# Bacteriocin-Protection Protein: Reading an Antibody Interface

The target is bacteriocin-protection protein, possibly a single domain of it: MKANDDLPVVTFETREQLRAWLMENHATSAGIWLRIYKKASGVQSVAFEEVLDEGLCFGWSESMRRKGDEQSYLQKFTPRRTKGTTSKRNLEHAKRLIEEGKMMPAGLRALGMA
The starting design is an antibody Fv with a heavy chain (HC) and a light chain (LC), each numbered sequentially: VH: EVQLEQSGAELMKPGASVKISCKATGYDFTEGVIEWIKQRPGHSLEWIGEIILLILHPYYNEKVKGKVTFTADASSNTAYMQLSSLTSEDSAVYYCARTNIDDQYWGQGTTLTVSS VL: DIELTQSPATLSVTPGDSVSLSCRASQSVGNYLHWYQQKSHESPRLLIKYATERESGIPSRFSGSGSGTDFTLSINSVETEDFGVYFCQQTFPWPLTFGGGTKLDIK

The two are predicted to dock like this:
Amino acid sequence: MKANDDLPVVTFETREQLRAWLMENHATSAGIWLRIYKKASGVQSVAFEEVLDEGLCFGWSESMRRKGDEQSYLQKFTPRRTKGTTSKRNLEHAKRLIEEGKMMPAGLRALGMA
Amino acid sequence: EVQLEQSGAELMKPGASVKISCKATGYDFTEGVIEWIKQRPGHSLEWIGEIILLILHPYYNEKVKGKVTFTADASSNTAYMQLSSLTSEDSAVYYCARTNIDDQYWGQGTTLTVSS
Amino acid sequence: DIELTQSPATLSVTPGDSVSLSCRASQSVGNYLHWYQQKSHESPRLLIKYATERESGIPSRFSGSGSGTDFTLSINSVETEDFGVYFCQQTFPWPLTFGGGTKLDIK
């Protein structure tokens, strides 16, 4: 049975809004569908790169996409389920995020660094 | 098997510095973190901080910033905690603990006594 | 900093009794709550990780439950070797913090 296919759809205009949500919810939420507006639309939303960075910080990962509306898509964004050895690229991103003071204990654990 | 062996008890005077060691055997030293925990007699456990072994990056409890320094030496599989400007409030048992994704192990503790 | 409040402070029981120890967090820590046992003159020992996961080698009479802010460690049929102090710890954000402990005494 696929228990989490009915995840709520959420839109964040800024990285700071996404991060605030993760601070409050990353430990208890089963996941969300992020509505991300295409760059050409002109509608403000978090960029996919920002979602990736915050995912590393909190031990969350992206997976499937769905069509949203004409100007957006839905990105499944959920707690990471598998123990990871991290890629060299993710290790470099993690070091940057640690230096920026953005990393969280959950992110280190998901990367196998803690 | 996995073992953490800490340096022996220390008797120190106020104002001095001390360095406590935590030697690891039986696992890959670069995996996980070494945590340092303080316990004063009759008190709970207090997290001092940790060092990420892969990159040698420390996180300190804000309450001990400026008093404590963590280092580690991969060639000897040993982590270190240095305490400076000792006061009687530093008298405690200090533990190191090794954590990774799978397991956690504790050292035997190092008793520090600071008295004039 | 996240404060963890353990209750009761002391619990006196006879071997064979079943007990529950409480840990309440000042804000949600999800399932990032762990339980330790410390016997006199010994290092702490991890019993339960992530609120409910028993550590390897820990007897099945120990179990953990709860999430968010309210957590419980249960010991079914206490044995004489179980007396000591029990601490909860959260690892949700830095700084990591411990509760004040519950002392389990023989009656």

Every structure here is a computer model, and every verdict on binding is a prediction scored from such a model, not a laboratory measurement.

## 1. HC Y59→F / N100→D with LC G30→E / F92→M

What happens when the starting design, the first incumbent, takes HC Y59→F (CDR-H2) / N100→D (CDR-H3) and LC G30→E (CDR-L1) / F92→M (CDR-L3)?

It is predicted to bind about as tightly as before, so the incumbent stays. HC F59 settles on target I98, where Y59 only grazed it, while HC D100 loses a faint touch on A114. LC E30 gains hydrogen bonds to H26 and A27, but LC M92 trades A27 for M23, and the backbone hydrogen bond from LC T91 to R109 disappears. Gains and losses may cancel; the four mutations cannot be separated.

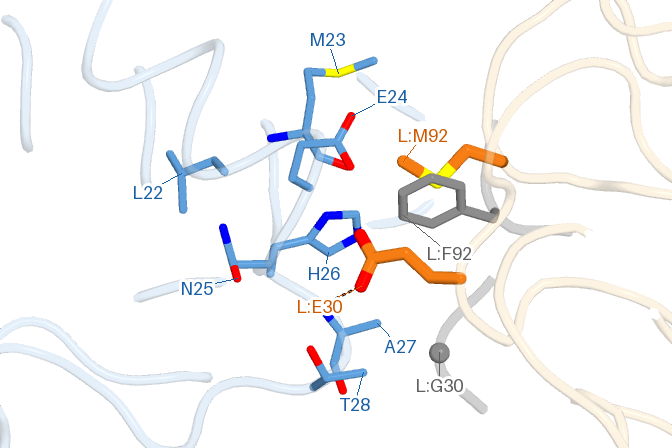
Close-up of LC G30→E / F92→M, with the old side chains in gray, the new ones in orange and target residues including M23, H26 and A27 in blue. In every panel, a dashed line is a polar contact in that particular model; only those that persist from model to model count as bonds in the text.

## 2. HC H57→V

HC H57 sits in CDR-H2. What does H57→V do?

The design is predicted to bind far more weakly, and the incumbent is kept. H57 lies against target I98. With V57 the model finds no placement it can trust, so no new contacts can be read. Valine is smaller and lacks an aromatic ring, which probably leaves I98 poorly covered.

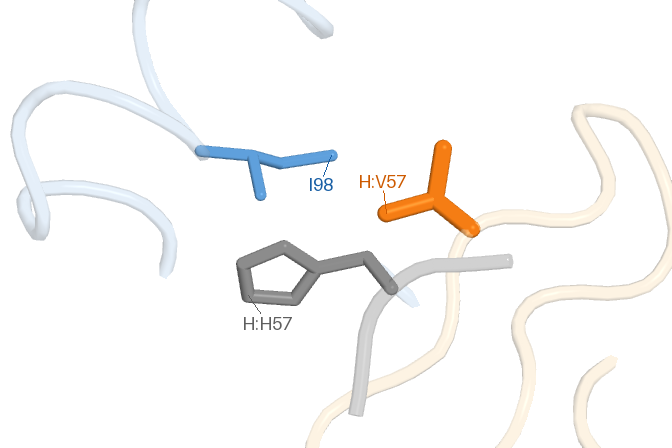
Close-up of HC H57→V beside target I98.

## 3. LC P93→Q

How does the incumbent respond to P93→Q, in CDR-L3?

This design is predicted to bind more tightly and becomes the incumbent. P93 brushes target M104 and P105; Q93 brushes both and also M23. Elsewhere, HC L54 lets go of L91. Glutamine's longer, more flexible side chain may help it reach M23, but contacts this light do not fully explain the gain.

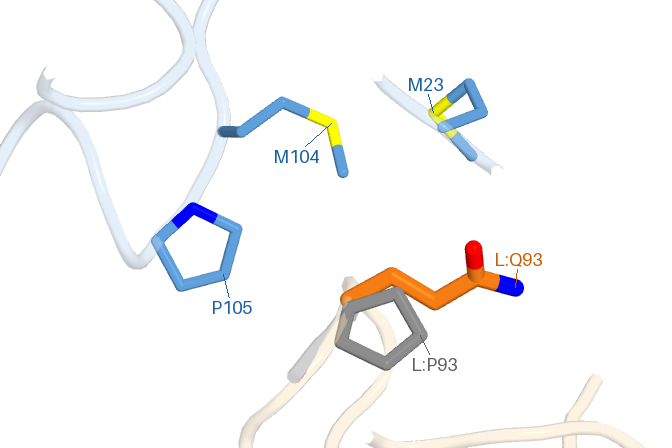
Close-up of LC P93→Q with target M23, M104 and P105.

## 4. HC I52→V

Can HC I52, in CDR-H2, be trimmed by I52→V?

Binding is predicted to be weaker, so the incumbent holds its place. I52 packs against target L108 and M113, while V52 keeps only L108, and HC I55 also loses M113. New salt bridges from HC E31 to K83 and HC E50 to R109 do not make up for this in the prediction. In this setting, the smaller valine may simply fill less of the greasy surface.

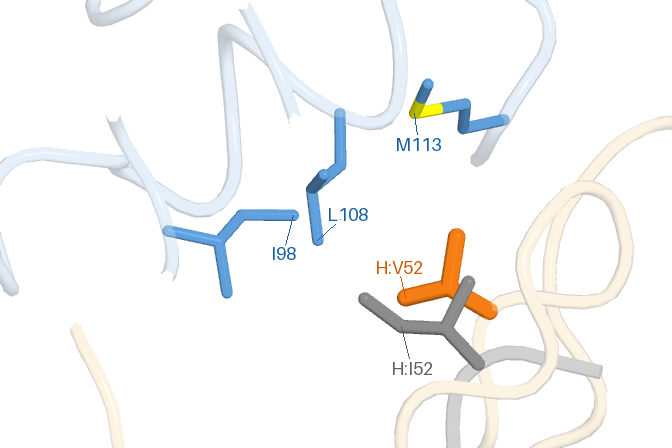
Close-up of HC I52→V with target I98, L108 and M113.

## 5. LC G30→D

LC G30 lies in CDR-L1. What follows from G30→D alone?

The prediction is far weaker binding, and the incumbent is unchanged. G30 merely skims target A27 and T28. D30 presses on A27, but LC Y32 loses its own packing there. A charged side chain probably gains little from small, nonpolar A27, though the contacts hardly account for so large a drop.

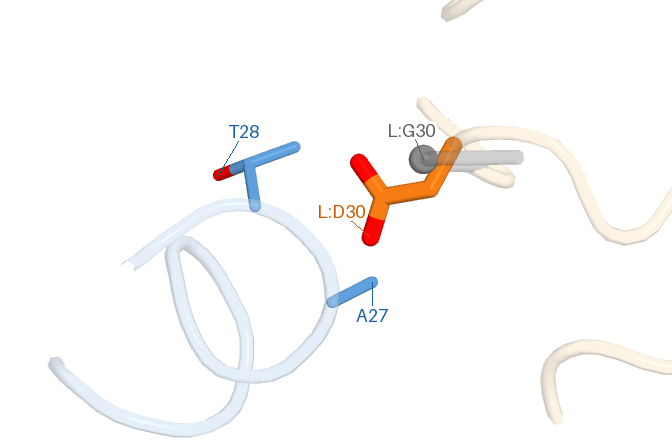
Close-up of LC G30→D with target A27 and T28.

## 6. LC W94→I

What if the tryptophan in CDR-L3 is replaced, W94→I?

The design is predicted to bind more weakly; the incumbent remains. W94 covers target M103, M104, P105 and L108, whereas I94 only skims P105. HC Y59 now packs on L108 and HC D102 forms a salt bridge with K83, without rescuing the prediction. Isoleucine is likely too small to replace the broad aromatic surface.

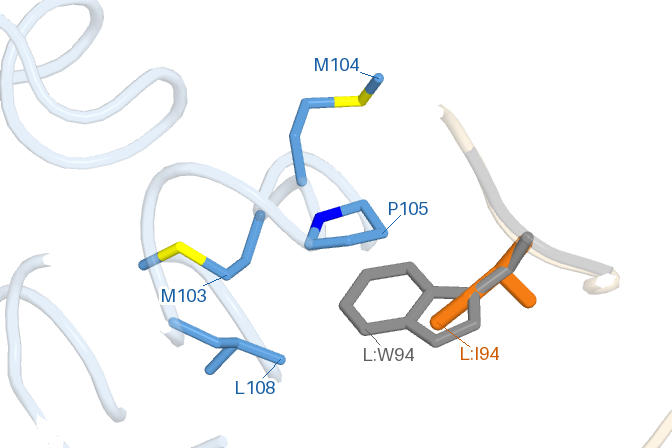
Close-up of LC W94→I with target M103, M104, P105 and L108.

## 7. HC G32→D / I55→V with LC G30→S / F92→G

Four loops change at once: HC G32→D (CDR-H1) / I55→V (CDR-H2) and LC G30→S (CDR-L1) / F92→G (CDR-L3). How does the design fare?

It is predicted to bind far more weakly, leaving the incumbent in place. Before the change, I55 packs on target K95 and M113, and F92 on H26 and A27; G32 and G30 make only passing contact. Afterwards, none of the four positions has a reliable modelled placement. Lost nonpolar bulk at 55 and 92 may contribute, but no single mutation can be blamed.

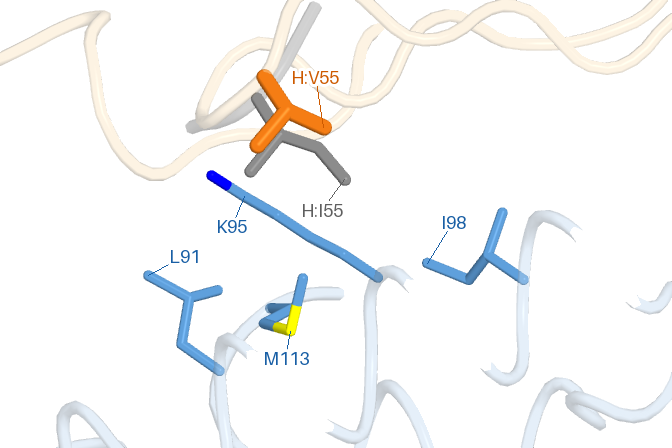
Close-up of HC I55→V, laid onto the earlier design's pose, with target L91, K95, I98 and M113.

## 8. HC H57→F

CDR-H2 position 57 returns, this time as H57→F. What changes?

Almost nothing: predicted binding is about the same, and the incumbent stays. F57 packs on target I98 just as H57 does, and HC L54 gains L91. Both side chains are aromatic, which probably explains why this swap is tolerated.

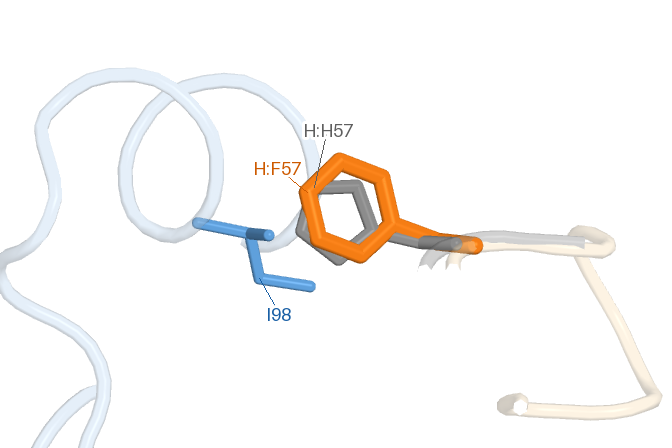
Close-up of HC H57→F beside target I98.

## 9. HC Y59→R / I101→L with LC Y32→N / T91→S

What is the combined effect of HC Y59→R (CDR-H2) / I101→L (CDR-H3) and LC Y32→N (CDR-L1) / T91→S (CDR-L3)?

Predicted binding is level with the incumbent, which is retained. HC R59 touches only target I98, lightly. HC L101 moves from K83 to R109 and pairs its backbone with A114. LC N32 gives up packing on H26, A27 and R109 for a hydrogen bond to R109, while LC S91 keeps its backbone bond to R109 and adds another. New polar contacts may offset lost packing, but the mutations came together.

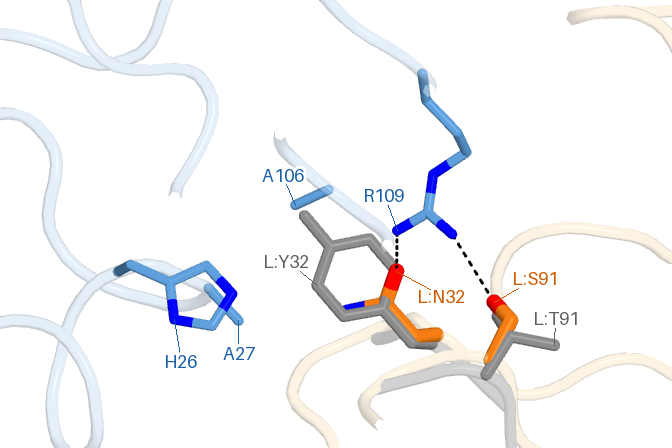
Close-up of LC Y32→N / T91→S with target H26, A27, A106 and R109.

## 10. HC Y59→N

Does Y59→N, tested alone in CDR-H2, matter?

Not noticeably: the design is predicted to bind about equally well, and the incumbent stands. Y59 lightly touches target I98, M103 and L108; N59 loses only M103, while HC I55 gains L91. With so little contact to begin with, there was probably little to lose.

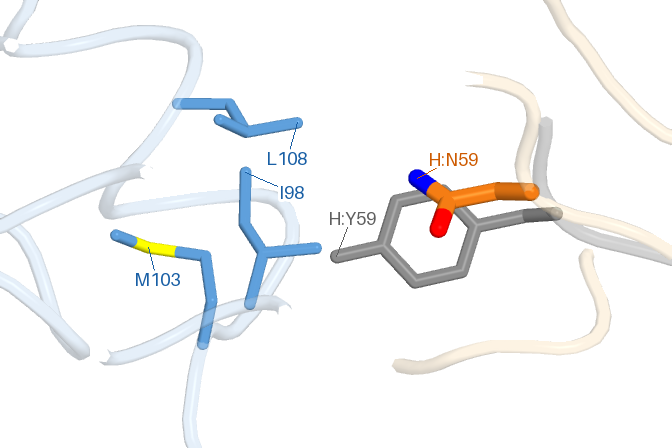
Close-up of HC Y59→N with target I98, M103 and L108.

## 11. HC I55→E

What does a charged residue do at HC 55 in CDR-H2, through I55→E?

Predicted binding becomes far weaker, so the incumbent is not replaced. I55 packs on target K95 and M113, but E55 has no dependable position in the model. Although K95 is positively charged, a negative side chain probably suits nonpolar M113 badly.

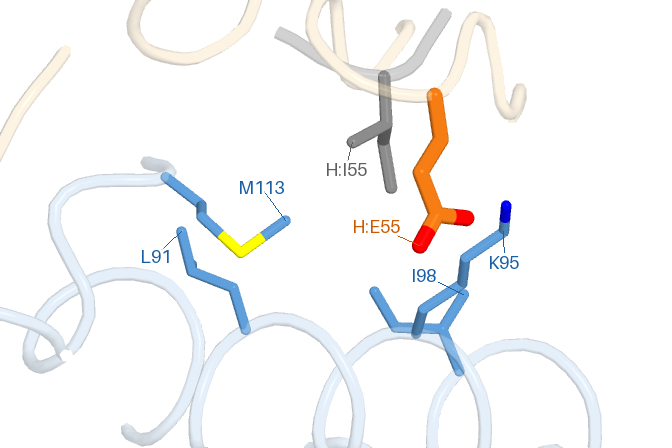
Close-up of HC I55→E with target L91, K95, I98 and M113.

## 12. HC I101→R

HC I101 is in CDR-H3. Where does I101→R lead?

To a design predicted to bind more tightly, which becomes the incumbent. I101 packs on target K83. R101 does too, while its side chain hydrogen-bonds to the backbone of G84 and its own backbone pairs with A114. Arginine's long, polar side chain can make a bond that isoleucine's cannot, a plausible source of the gain.

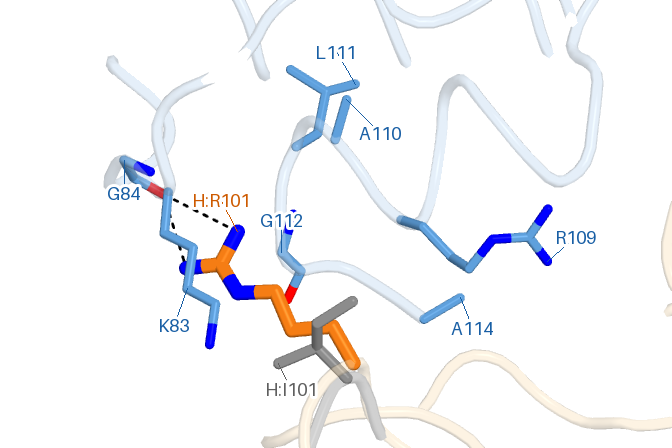
Close-up of HC I101→R with target residues including K83, G84, R109 and A114.

## 13. LC G30→E / Y50→H / T91→I / W94→F

How does the new incumbent take four light-chain mutations, G30→E (CDR-L1) / Y50→H (CDR-L2) / T91→I / W94→F (both CDR-L3)?

It is predicted to bind far more weakly and is not carried forward. E30 packs on target A27, H50 loses a faint touch on R109, I91 keeps its backbone bond to R109, and F94 still covers M103, M104, P105 and L108. The clearest loss is at a distance: HC R101 drops its contacts with K83, G84 and A114. That may weaken the interface, but which mutation causes it is unknown.

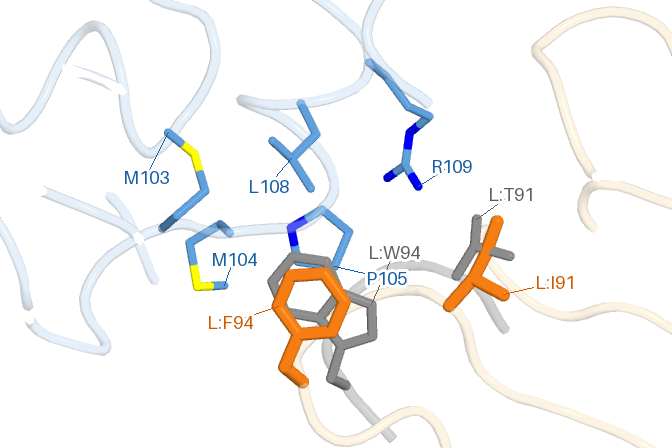
Close-up of LC T91→I / W94→F with target M103, M104, P105, L108 and R109.

## 14. HC V33→T

What does V33→T change in CDR-H1?

Predicted binding is essentially the same, and the incumbent stays. V33 and T33 both pack on target A114. The two side chains are similar in size, so the small alanine can probably accommodate either.

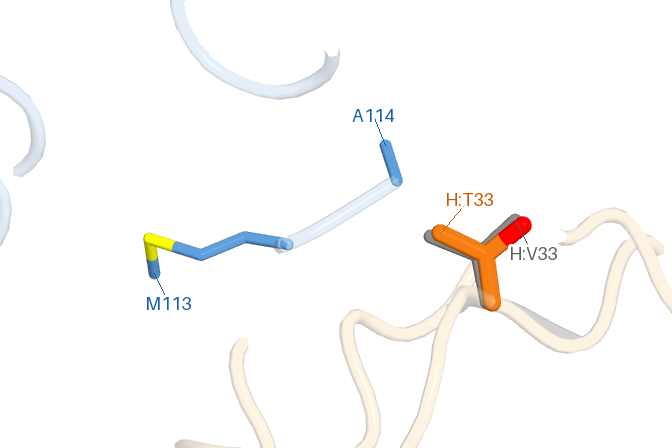
Close-up of HC V33→T with target M113 and A114.

## 15. HC D102→S

HC D102 is a charged residue in CDR-H3. What if D102→S removes the charge?

The design is predicted to bind about as well as the incumbent, which remains. D102 forms a salt bridge with target K83; S102 has no steady partner, and HC R101 also loses its backbone pairing with A114. The contacts alone would suggest a penalty, so they do not explain this result.

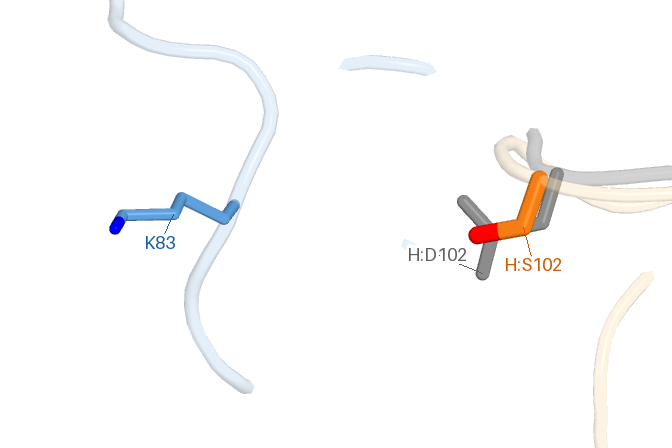
Close-up of HC D102→S with target K83.

## 16. HC R101→V

Is arginine needed at HC 101 in CDR-H3? What does R101→V show?

Predicted binding is about unchanged, and the incumbent keeps its arginine. V101 gives up R101's contacts with target K83, G84 and A114, and packs on R109 instead. Nonpolar contact may partly compensate, so the advantage of arginine looks less certain than the earlier gain suggested.

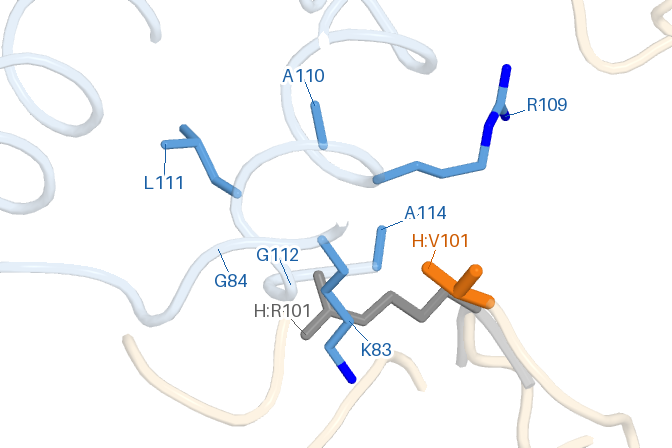
Close-up of HC R101→V with target residues including K83, G84, R109 and A114.

## 17. HC D102→E

What if the charge in CDR-H3 stays but its side chain lengthens, D102→E?

The prediction barely moves, and the incumbent stays. Both D102 and E102 form a salt bridge with target K83. Their shared negative charge probably makes them interchangeable here.

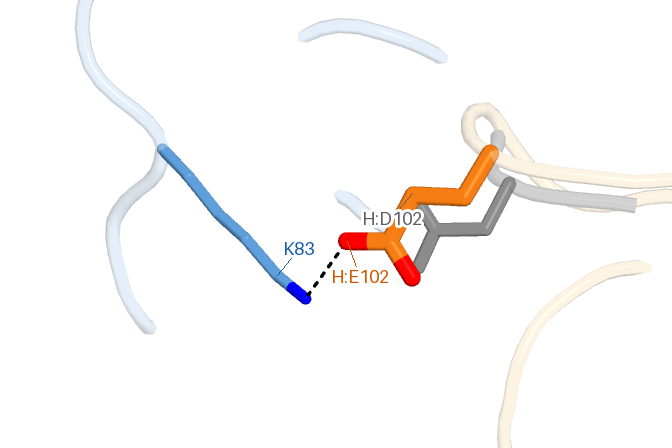
Close-up of HC D102→E with target K83.

## 18. HC I52→V / Y59→F with LC G30→N / F92→Q

What emerges from HC I52→V / Y59→F (both CDR-H2) with LC G30→N (CDR-L1) / F92→Q (CDR-L3)?

This design is predicted to bind more tightly and becomes the incumbent. V52 keeps target M113 but loses L108, which F59 now packs on along with I98. The N30 side chain hydrogen-bonds to the backbone of M23 and packs on A27. Q92 swaps firm packing on H26 and A27 for light touches on M23, H26, M104 and P105. HC I55 gains L91, and LC Y32 a hydrogen bond to H26. Phenylalanine probably suits nonpolar I98 and L108, but the credit belongs to the set.

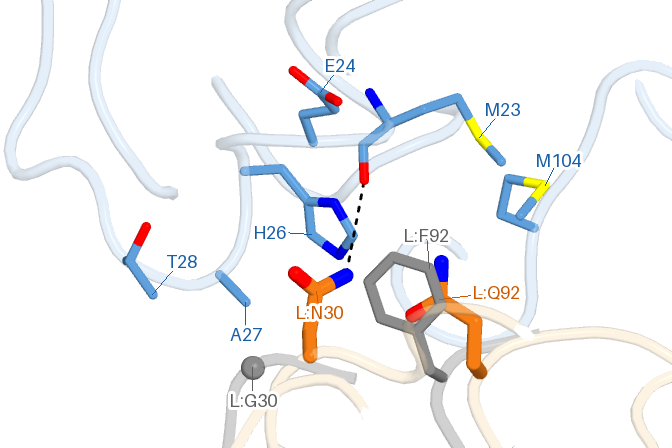
Close-up of LC G30→N / F92→Q with target residues including M23, H26, A27 and M104.

## The overall best

The last incumbent is the best design overall, predicted to bind far more tightly than the starting design: VH: EVQLEQSGAELMKPGASVKISCKATGYDFTEGVIEWIKQRPGHSLEWIGEIVLLILHPFYNEKVKGKVTFTADASSNTAYMQLSSLTSEDSAVYYCARTNRDDQYWGQGTTLTVSS VL: DIELTQSPATLSVTPGDSVSLSCRASQSVNNYLHWYQQKSHESPRLLIKYATERESGIPSRFSGSGSGTDFTLSINSVETEDFGVYFCQQTQQWPLTFGGGTKLDIK

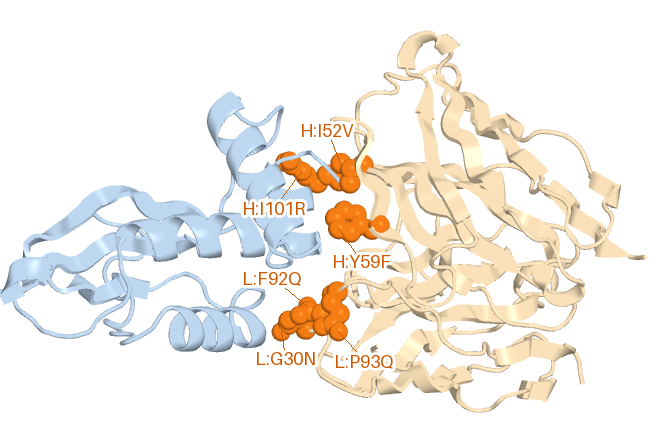
The whole final complex, with the target in pale blue, the binder in pale orange and the side chains that differ from the start as orange spheres.

## What this target wants from a binder

The predictions favor a nonpolar HC CDR-H2 against L91, K95, I98, L108 and M113. Position 57 wants an aromatic ring: histidine and phenylalanine serve, valine does not. Position 55 wants isoleucine; avoid glutamate, and treat valine with caution, since it failed only in company. Position 52 depends on context, as valine lost alone but won within a set. Position 59 is forgiving.

In the light chain, keep W94 over M103, M104, P105 and L108; isoleucine is too small, and phenylalanine remains unresolved. Glutamine is favored at 93. At 30, avoid aspartate; asparagine did well, but only alongside other mutations. The same doubt covers glutamine at 92.

In CDR-H3, arginine at 101 is favored over isoleucine, though valine later scored similarly. An acid at 102 can pair with K83, yet serine did no predicted harm. The broad lesson is to cover the greasy patches with side chains of the right size and shape, and not to assume that every added polar contact improves binding.